# Minibinder variants against the sensor protein SpaK

Target, the subtilin biosynthesis sensor protein SpaK from Roseburia (possibly a single domain): MKYYTENELQNFRFEGAYIAETCAVNGIFEMILDNVTILPQNSCNRDIREMRANELKLKIREPEITAFVEEGYKVYDADGNLKEKKEDILIAAEDQAAKLKELEGCEIYSIEQEKGVYTVSIDTEDHTFMIKVSGSADAEEWDRFLSKD

Starting minibinder, 74 residues: GRSIEELFAEIERALDAGDFGRVRDLDRELEAVQRRHIHYWILPRDEAILRRAKAHLGDDLPAWSARILEPADQ

Predicted complex (target, then binder):
């Protein structure tokens, strides 16, 4: 039996999770995540402490990707002088599904929601990507709780 | 010591908690780490964290952070 939550995104900590699988086609936005922290406030968590899950499926209902960005950066020296600047690169709609597949195996920095917009920040070895997805709800499914550490 | 990523995460948590003394102490630690390296990569999310810190600390923001937040031709 799997555990299920809806609209409890804030009761997980996604920092440090890894993307095992993604699906963003045909009105679907889903990710399977490893190493997700489940907070004590989660309605399925009966422990008084943080727990963990692998193979956690995150679904966004009625999803629409509204931004998909390879974020730029600035490089400074020890004195605070700007040495290099790279601008953001917007991922065109026709490239988004393939790009999302390329992010499998990468680490989640954060997943946050505000006013029906979900912001997924993903770190790769060389870049950071930001995806904004509008949606009506978030849903989470996992099979069992694991202890942290 | 903490990695730069860990320091920014801790600064953000301290800002959320309203612990501005801790924000200042963590930013001083960040400055010390920065002095040991030739170049530092600052992401948009890192810059946003430092702008929140500046809003609360004002002139107490450590010098390196204050310098990189100076406007315009950086």
């Amino acid at each position: 039996m799997k555990y299920y939550t809806e609209n409890e995104l804030q009761n997980f900590r996604f920092e440090g999770a890894y993307i095992a699988e993604t699906c963003a086609v045909n009105g679907i936005f889903e990710m399977i995540l490893d190493n997700v922290t489940i907070l004590p406030q989660n309605s399925c968590n009966r422990d008084i402490r943080e727990m963990r899950a692998n193979e956690l499926k995150l679904k966004i209902r009625e999803p629409e990707i509204t931004a998909f960005v390879e974020e730029g950066y600035k490089v400074y020296d020890a004195d605070g002088n700007l040495k290099e600047k790279k601008e953001d690169i917007l991922i065109a709609a026709e490239d988004q599904a393939a790009k999302l597949k390329e992010l499998e195996g990468c680490e989640i920095y954060s997943i946050e929601q505000e006013k029906g917009v979900y912001t997924v920040s993903i770190d790769t070895e060389d870049h950071t990507f930001m995806i904004k997805v509008s949606g009506s709800a978030d849903a989470e499914e996992w099979d069992r709780f694991l202890s942290k550490d | 010591g903490r990695s730069i990523e860990e320091l920014f995460a801790e600064i953000e948590r301290a800002l959320d908690a309203g612990d501005f003394g801790r924000v200042r102490d963590l930013d001083r630690e960040l400055e010390a780490v920065q002095r040991r390296h030739i170049h530092y990569w600052i992401l948009p999310r890192d810059e946003a964290i430092l702008r929140r810190a500046k809003a609360h600390l004002g002139d107490d923001l450590p010098a390196w952070s204050a310098r990189i937040l100076e406007p315009a031709d950086q």

The site centred on a target strand, Y73 to D77, and the following loop, A78 to N81. The starting binder paired its own strand with this edge through the backbones of Y40 and I42. Its third helix reached target E71, K74, Y109 and D123, and its fourth covered target Y76 and the loop.

All structures and outcomes here were computed predictions, untested by experiment. Each design was built on and compared with the template, the best sequence up to that point.

## H37W/I42W

H37W/I42W was expected to reduce affinity sharply. Binder I42 had rested against target Y76, while H37 only grazed target A78. The variant could not be placed reliably, so crowding by the tryptophans remained conjecture.

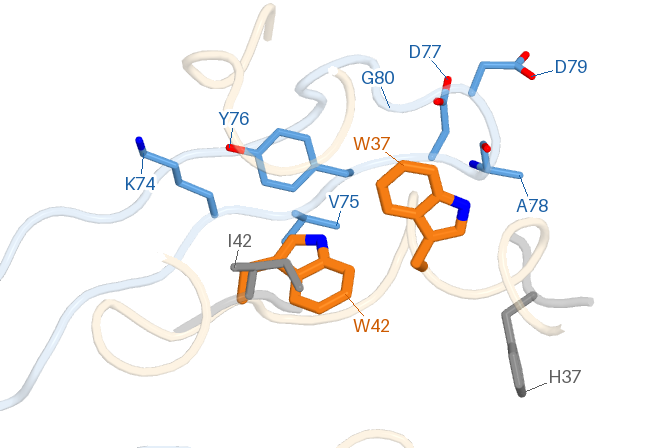
I42W and H37W overlaid on the template pose near target K74 to G80, with old side chains gray, new ones orange and target residues blue. These views use one predicted model apiece and draw its polar contacts as dashes; only those that persist from model to model count as bonds in the text.

## I68Q/Q74M

For I68Q/Q74M, a large drop in affinity was predicted, with no dependable binding mode. Binder I68 had covered target Y76 and G80, whereas binder Q74 was peripheral. A polar amide may have suited that patch poorly.

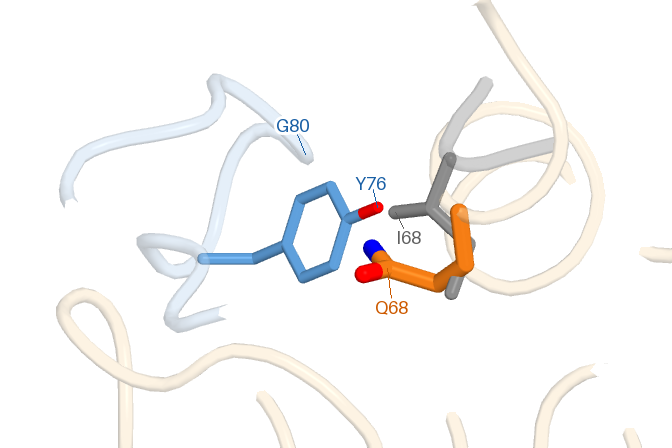
I68Q overlaid on the template pose, beside target Y76 and G80.

## I42L/I49M

The replacements I42L/I49M were expected to reduce affinity greatly, and the pose became uncertain. Binder I49 had made no lasting target contact. Leucine at 42 lacked isoleucine's strand-favoring β-branch, possibly a drawback where the backbone had paired with target K74.

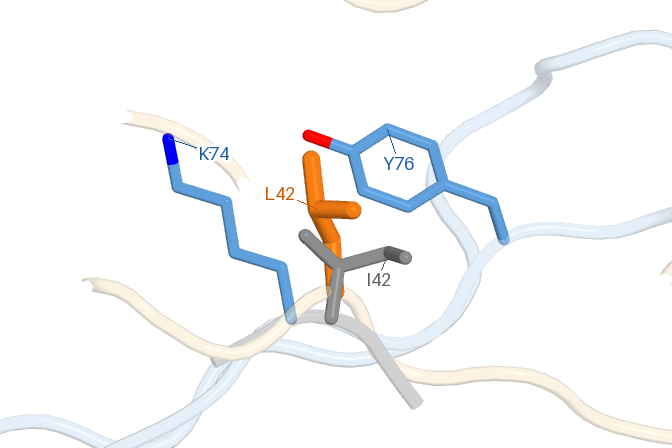
I42L superimposed on the template pose, with target K74 and Y76.

## R35N/R67Q

Predicted affinity fell with R35N/R67Q. Binder R67 had hydrogen-bonded to target N81 and the D79 backbone, and R35 had brushed target A78. The shorter amides may have lacked the reach, but the modelled complex was too uncertain to tell.

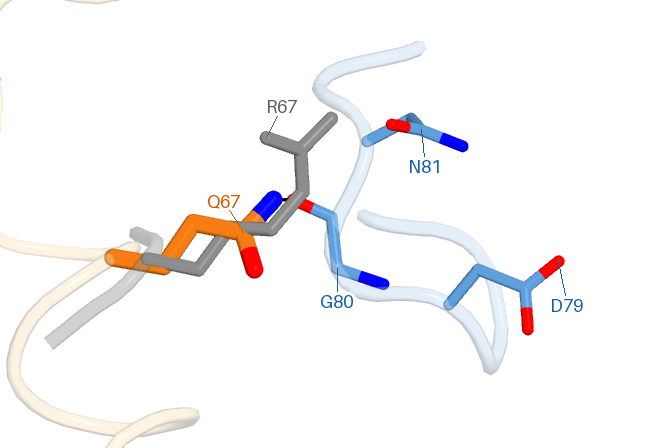
R67Q beside target D79, G80 and N81.

## A9G/L43I

A9G/L43I was expected to reduce affinity severely and gave no reliable pose. Binder A9 had no stable target contact, and L43 only skimmed target G72, Y73 and T128, so contacts did not explain the loss. Glycine might have destabilized the first helix.

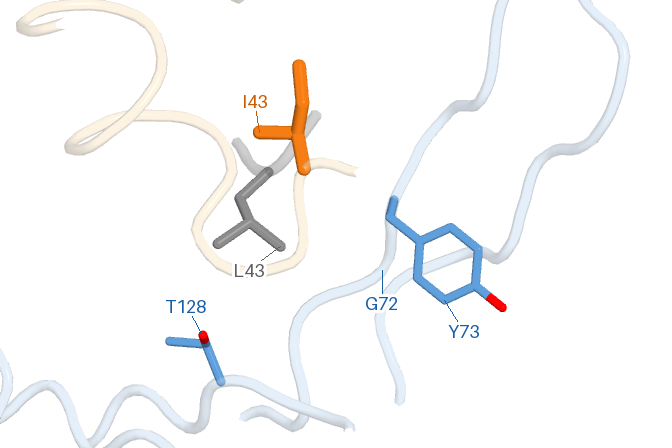
L43I near target G72, Y73 and T128.

## E12L/H39E

E12L/H39E was expected to enhance affinity and became the template. Binder E39 lay against target V75, as histidine had, and turned a packing contact with target K83 into a salt bridge. Position 12 stayed at the fringe of target Y109. The charge pair was a plausible cause, though both replacements came together.

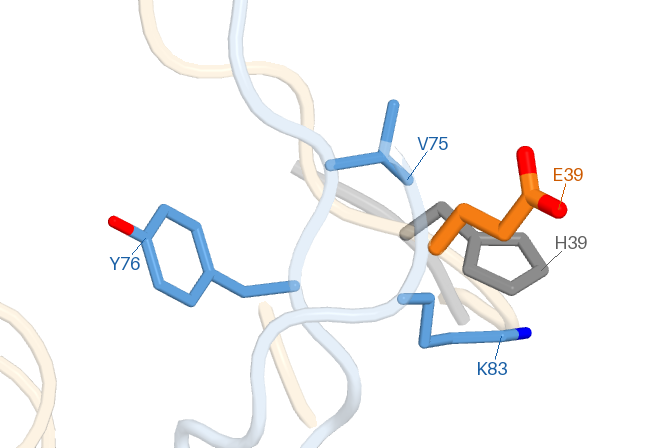
H39E with target V75, Y76 and K83.

## H37T/W41R

H37T/W41R was expected to enhance affinity greatly, and both replacements were carried forward. Unlike histidine, binder T37 made a backbone hydrogen bond with target A78, extending the pairing. R41 gave up tryptophan's contact with target V75 but stayed against target Y73, hydrogen-bonding to it and to the target D126 backbone.

Binder Y40 took over from W64 against target Y76, and E39 lost its salt bridge. New hydrogen bonds at both ends of the strand may have outweighed that loss.

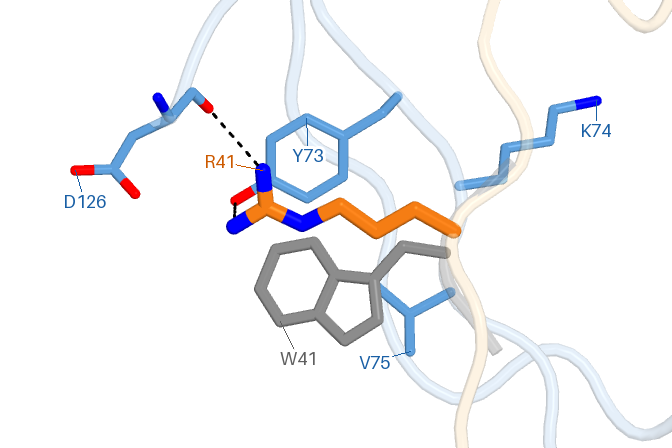
W41R among target Y73, K74, V75 and D126.

## Q34M/I38R

Reduced affinity was expected from Q34M/I38R. Both positions stayed in marginal contact around target A78, but binder T37 lost its backbone bond and Y40 its packing against target Y76, suggesting a disturbed strand.

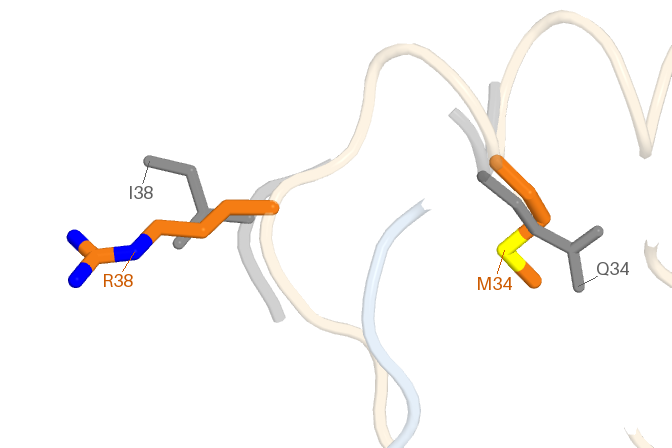
I38R and Q34M, with no target residue near enough to draw.

## R41V/R45M

With R41V/R45M, predicted affinity dropped steeply. The new side chains still met target Y73 and Y109, respectively, but the hydrogen bonds to target Y73 and D126 and the salt bridge to target D123 disappeared. Nonpolar contact alone seemed insufficient.

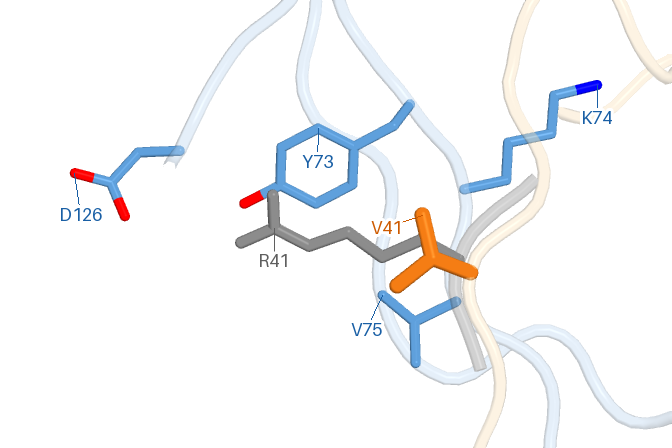
R41V facing target Y73, K74, V75 and D126.

## R35I/P44R

R35I/P44R was expected to reduce affinity substantially. Binder R44 traded proline's contact with target E71 for a salt bridge to target D88, while I35 lost touch with target A78. Binder T37 and R41 lost their hydrogen bonds to target A78 and Y73, perhaps costing more than the bridge returned.

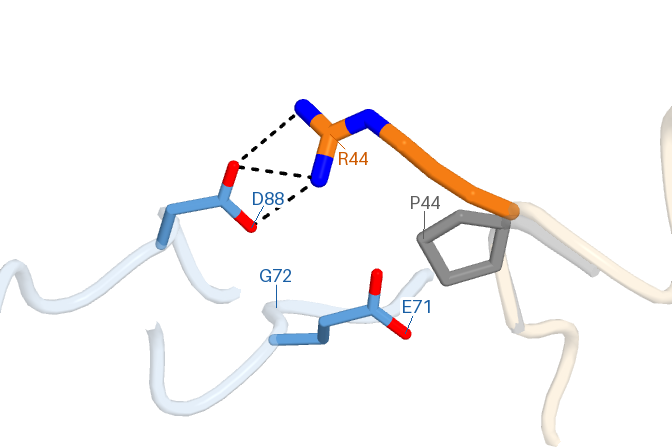
P44R with target E71, G72 and D88.

## R45V/E47I

The R45V/E47I design was predicted to bind far more weakly. Both salt bridges, to target D123 and K74, vanished, although V45 still met target Y109. Binder R13 also came against target R13, possibly adding repulsion.

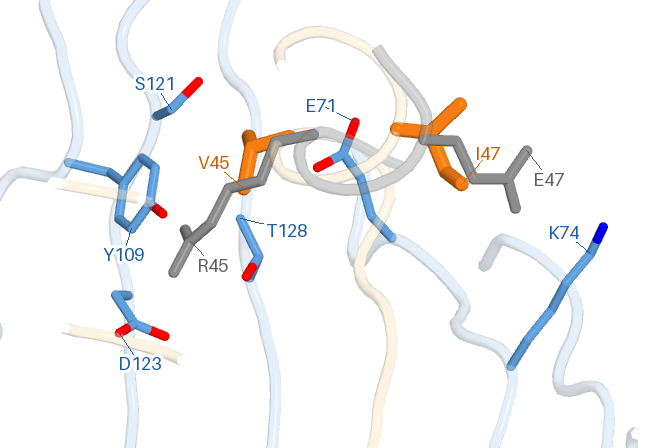
R45V and E47I near target E71, K74, Y109 and D123.

## Q34Y/I68M

Q34Y/I68M was expected to reduce affinity. Binder Y34 still grazed target A78, and M68 still lay on target Y76. The cost may have been indirect, since binder W64 lost its hydrogen bond to target A78 and R67 its packing against target G80.

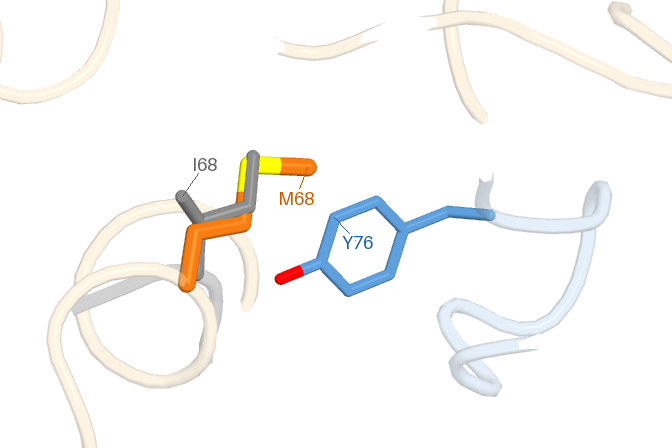
I68M against target Y76.

## I38R/I42H

I38R/I42H brought a large predicted loss of affinity and no trustworthy pose. Binder I38 had sat loosely along target Y76 to A78. Histidine at 42 may have fitted target Y76 less well than isoleucine, but I38R had also appeared in an earlier unfavorable design.

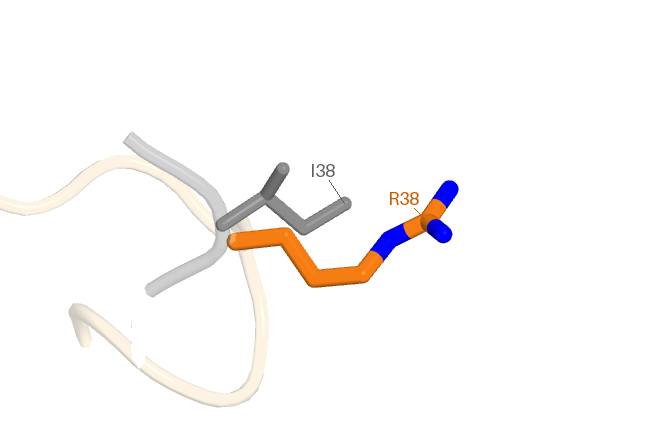
I38R overlaid on the template pose, with no target residue close enough to show.

## R35A/I38T

Affinity was expected to decline with R35A/I38T. Both binder positions kept their glancing contacts around target A78, so the interface offered no explanation.

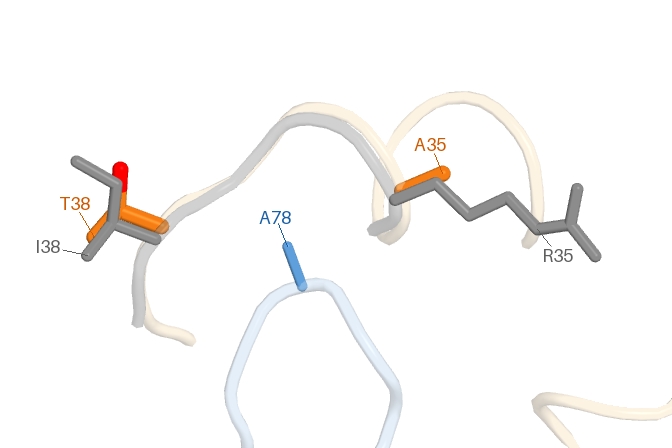
I38T and R35A near target A78.

## Y40W/I42Q

Y40W/I42Q was expected to reduce affinity drastically, leaving the pose unresolved. Both original residues had paired with the target backbone and leaned on target Y76. Added bulk at 40 or lost branching at 42 could have disrupted that arrangement.

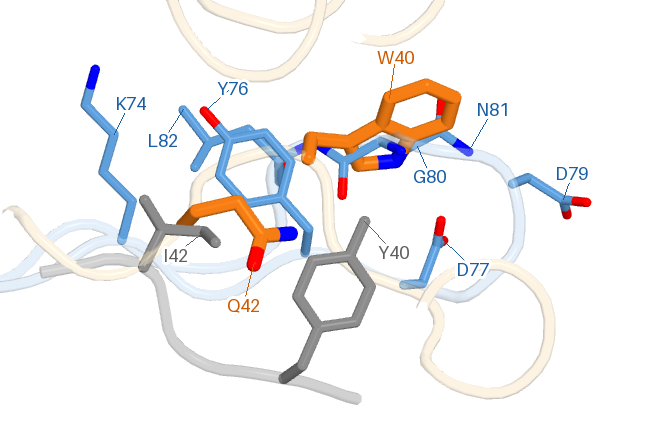
Y40W and I42Q superimposed on the template pose, near target K74, Y76, D77 and the adjoining loop.

## P44R/R67T

P44R/R67T left predicted affinity about the same, and the template was retained. Binder R44 contacted target E71 and G72, hydrogen-bonded to the target K86 backbone and bridged to target D88. T67 lost arginine's hold on target D79 and G80. Gain and loss may have cancelled, and R44 was evidently tolerable in this combination.

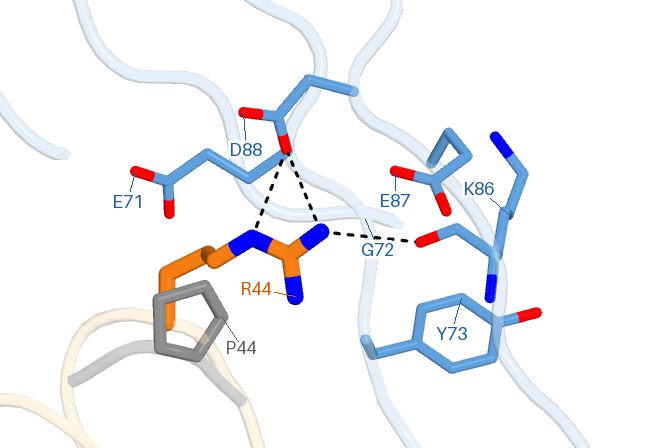
P44R among target E71, G72, K86 and D88.

## L12E/V33A

Little change in affinity was expected from L12E/V33A, which was not carried forward. Binder E12 gained a hydrogen bond to target Y109 but approached the like-charged target E112, while position 33 stayed out of steady contact. This reversion hinted that H39E had mattered more than E12L.

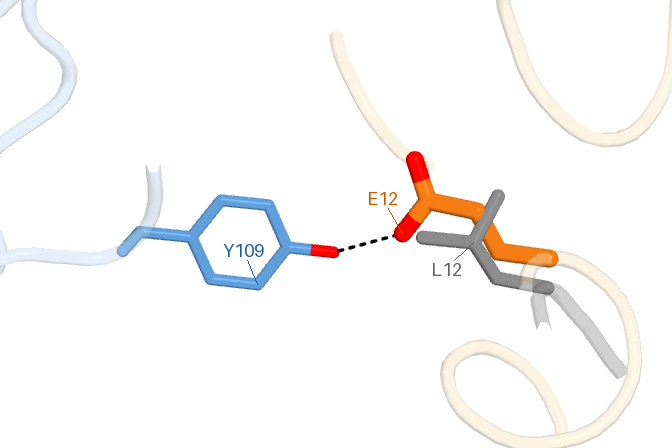
L12E beside target Y109.

## R45E/R67L

R45E/R67L was expected to reduce affinity strongly, and no reliable complex emerged. In the template pose, binder E45 would have faced the like charge of target D123, and leucine's side chain could not have replaced R67's hydrogen bonds to the target loop.

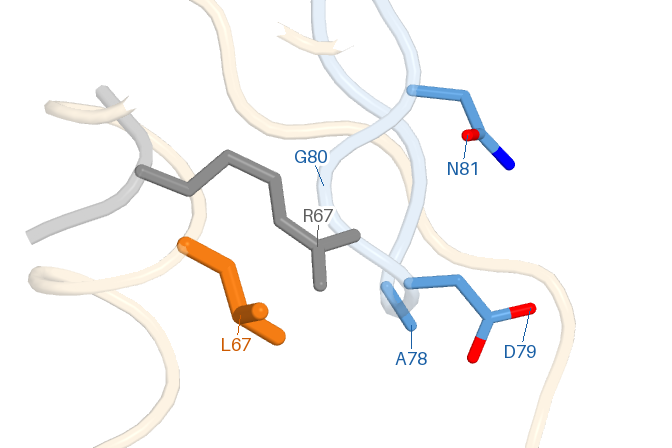
R67L near target A78, D79, G80 and N81.

## A63P/W64I

With A63P/W64I, expected affinity was essentially unchanged, so the template stood. Binder I64 still covered target D79 and G80, and P63 made no lasting contact. Hydrogen bonds from positions 37 and 64 to target A78 were lost, perhaps offset by new ones from binder Y40 and R67 to target D77 and N81.

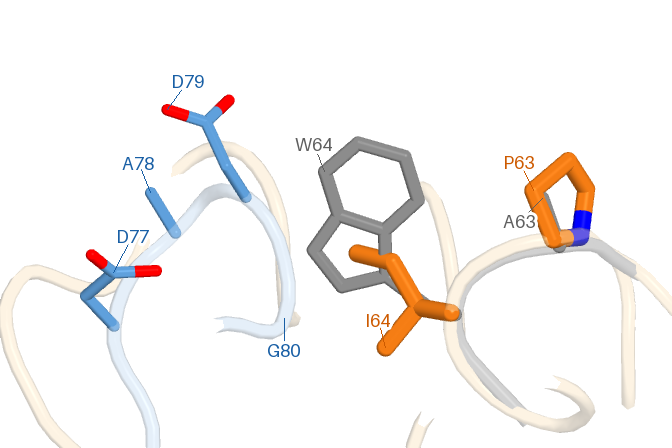
W64I and A63P beside target D77 to G80.

## E12L/H37T/H39E/W41R

The best design overall carried E12L/H37T/H39E/W41R and was expected to have much higher affinity than the start.

Final sequence: GRSIEELFAEILRALDAGDFGRVRDLDRELEAVQRRTIEYRILPRDEAILRRAKAHLGDDLPAWSARILEPADQ

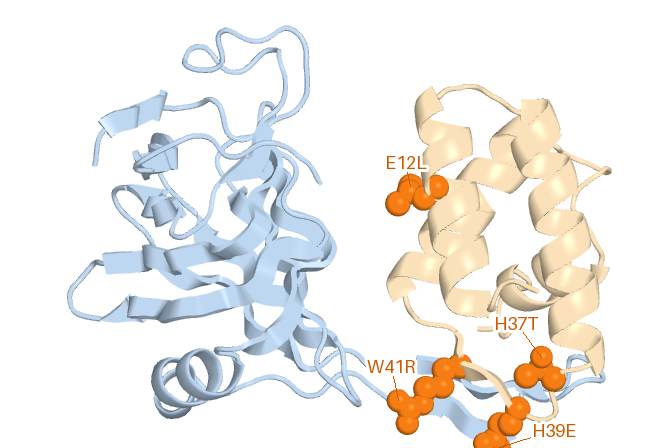
The final complex, with the target pale blue, the binder pale orange and side chains differing from the start as orange spheres.

## What the predictions favored

The predictions favored a binder strand paired with target K74, Y76 and A78 through the backbones of I42, Y40 and the nearby T37, with aromatic Y40 and branched, nonpolar I42 and I68 around target Y76. Around this core they favored complementary polar side chains: E39 lying on target V75, R41 bonding to target Y73 and D126, R45 and E47 opposite target D123 and K74, and R67 on the target loop backbone. Binder positions 12, 44 and 64 accepted alternatives in some combinations.

The changes to avoid were replacing I42, even with leucine, removing the charges at 41, 45 and 47, and putting unbranched side chains at 68. Designs altering R35, I38 or L43 also lost predicted affinity despite those residues' light contacts. Because replacements always came in pairs, these single-position preferences remained inferences.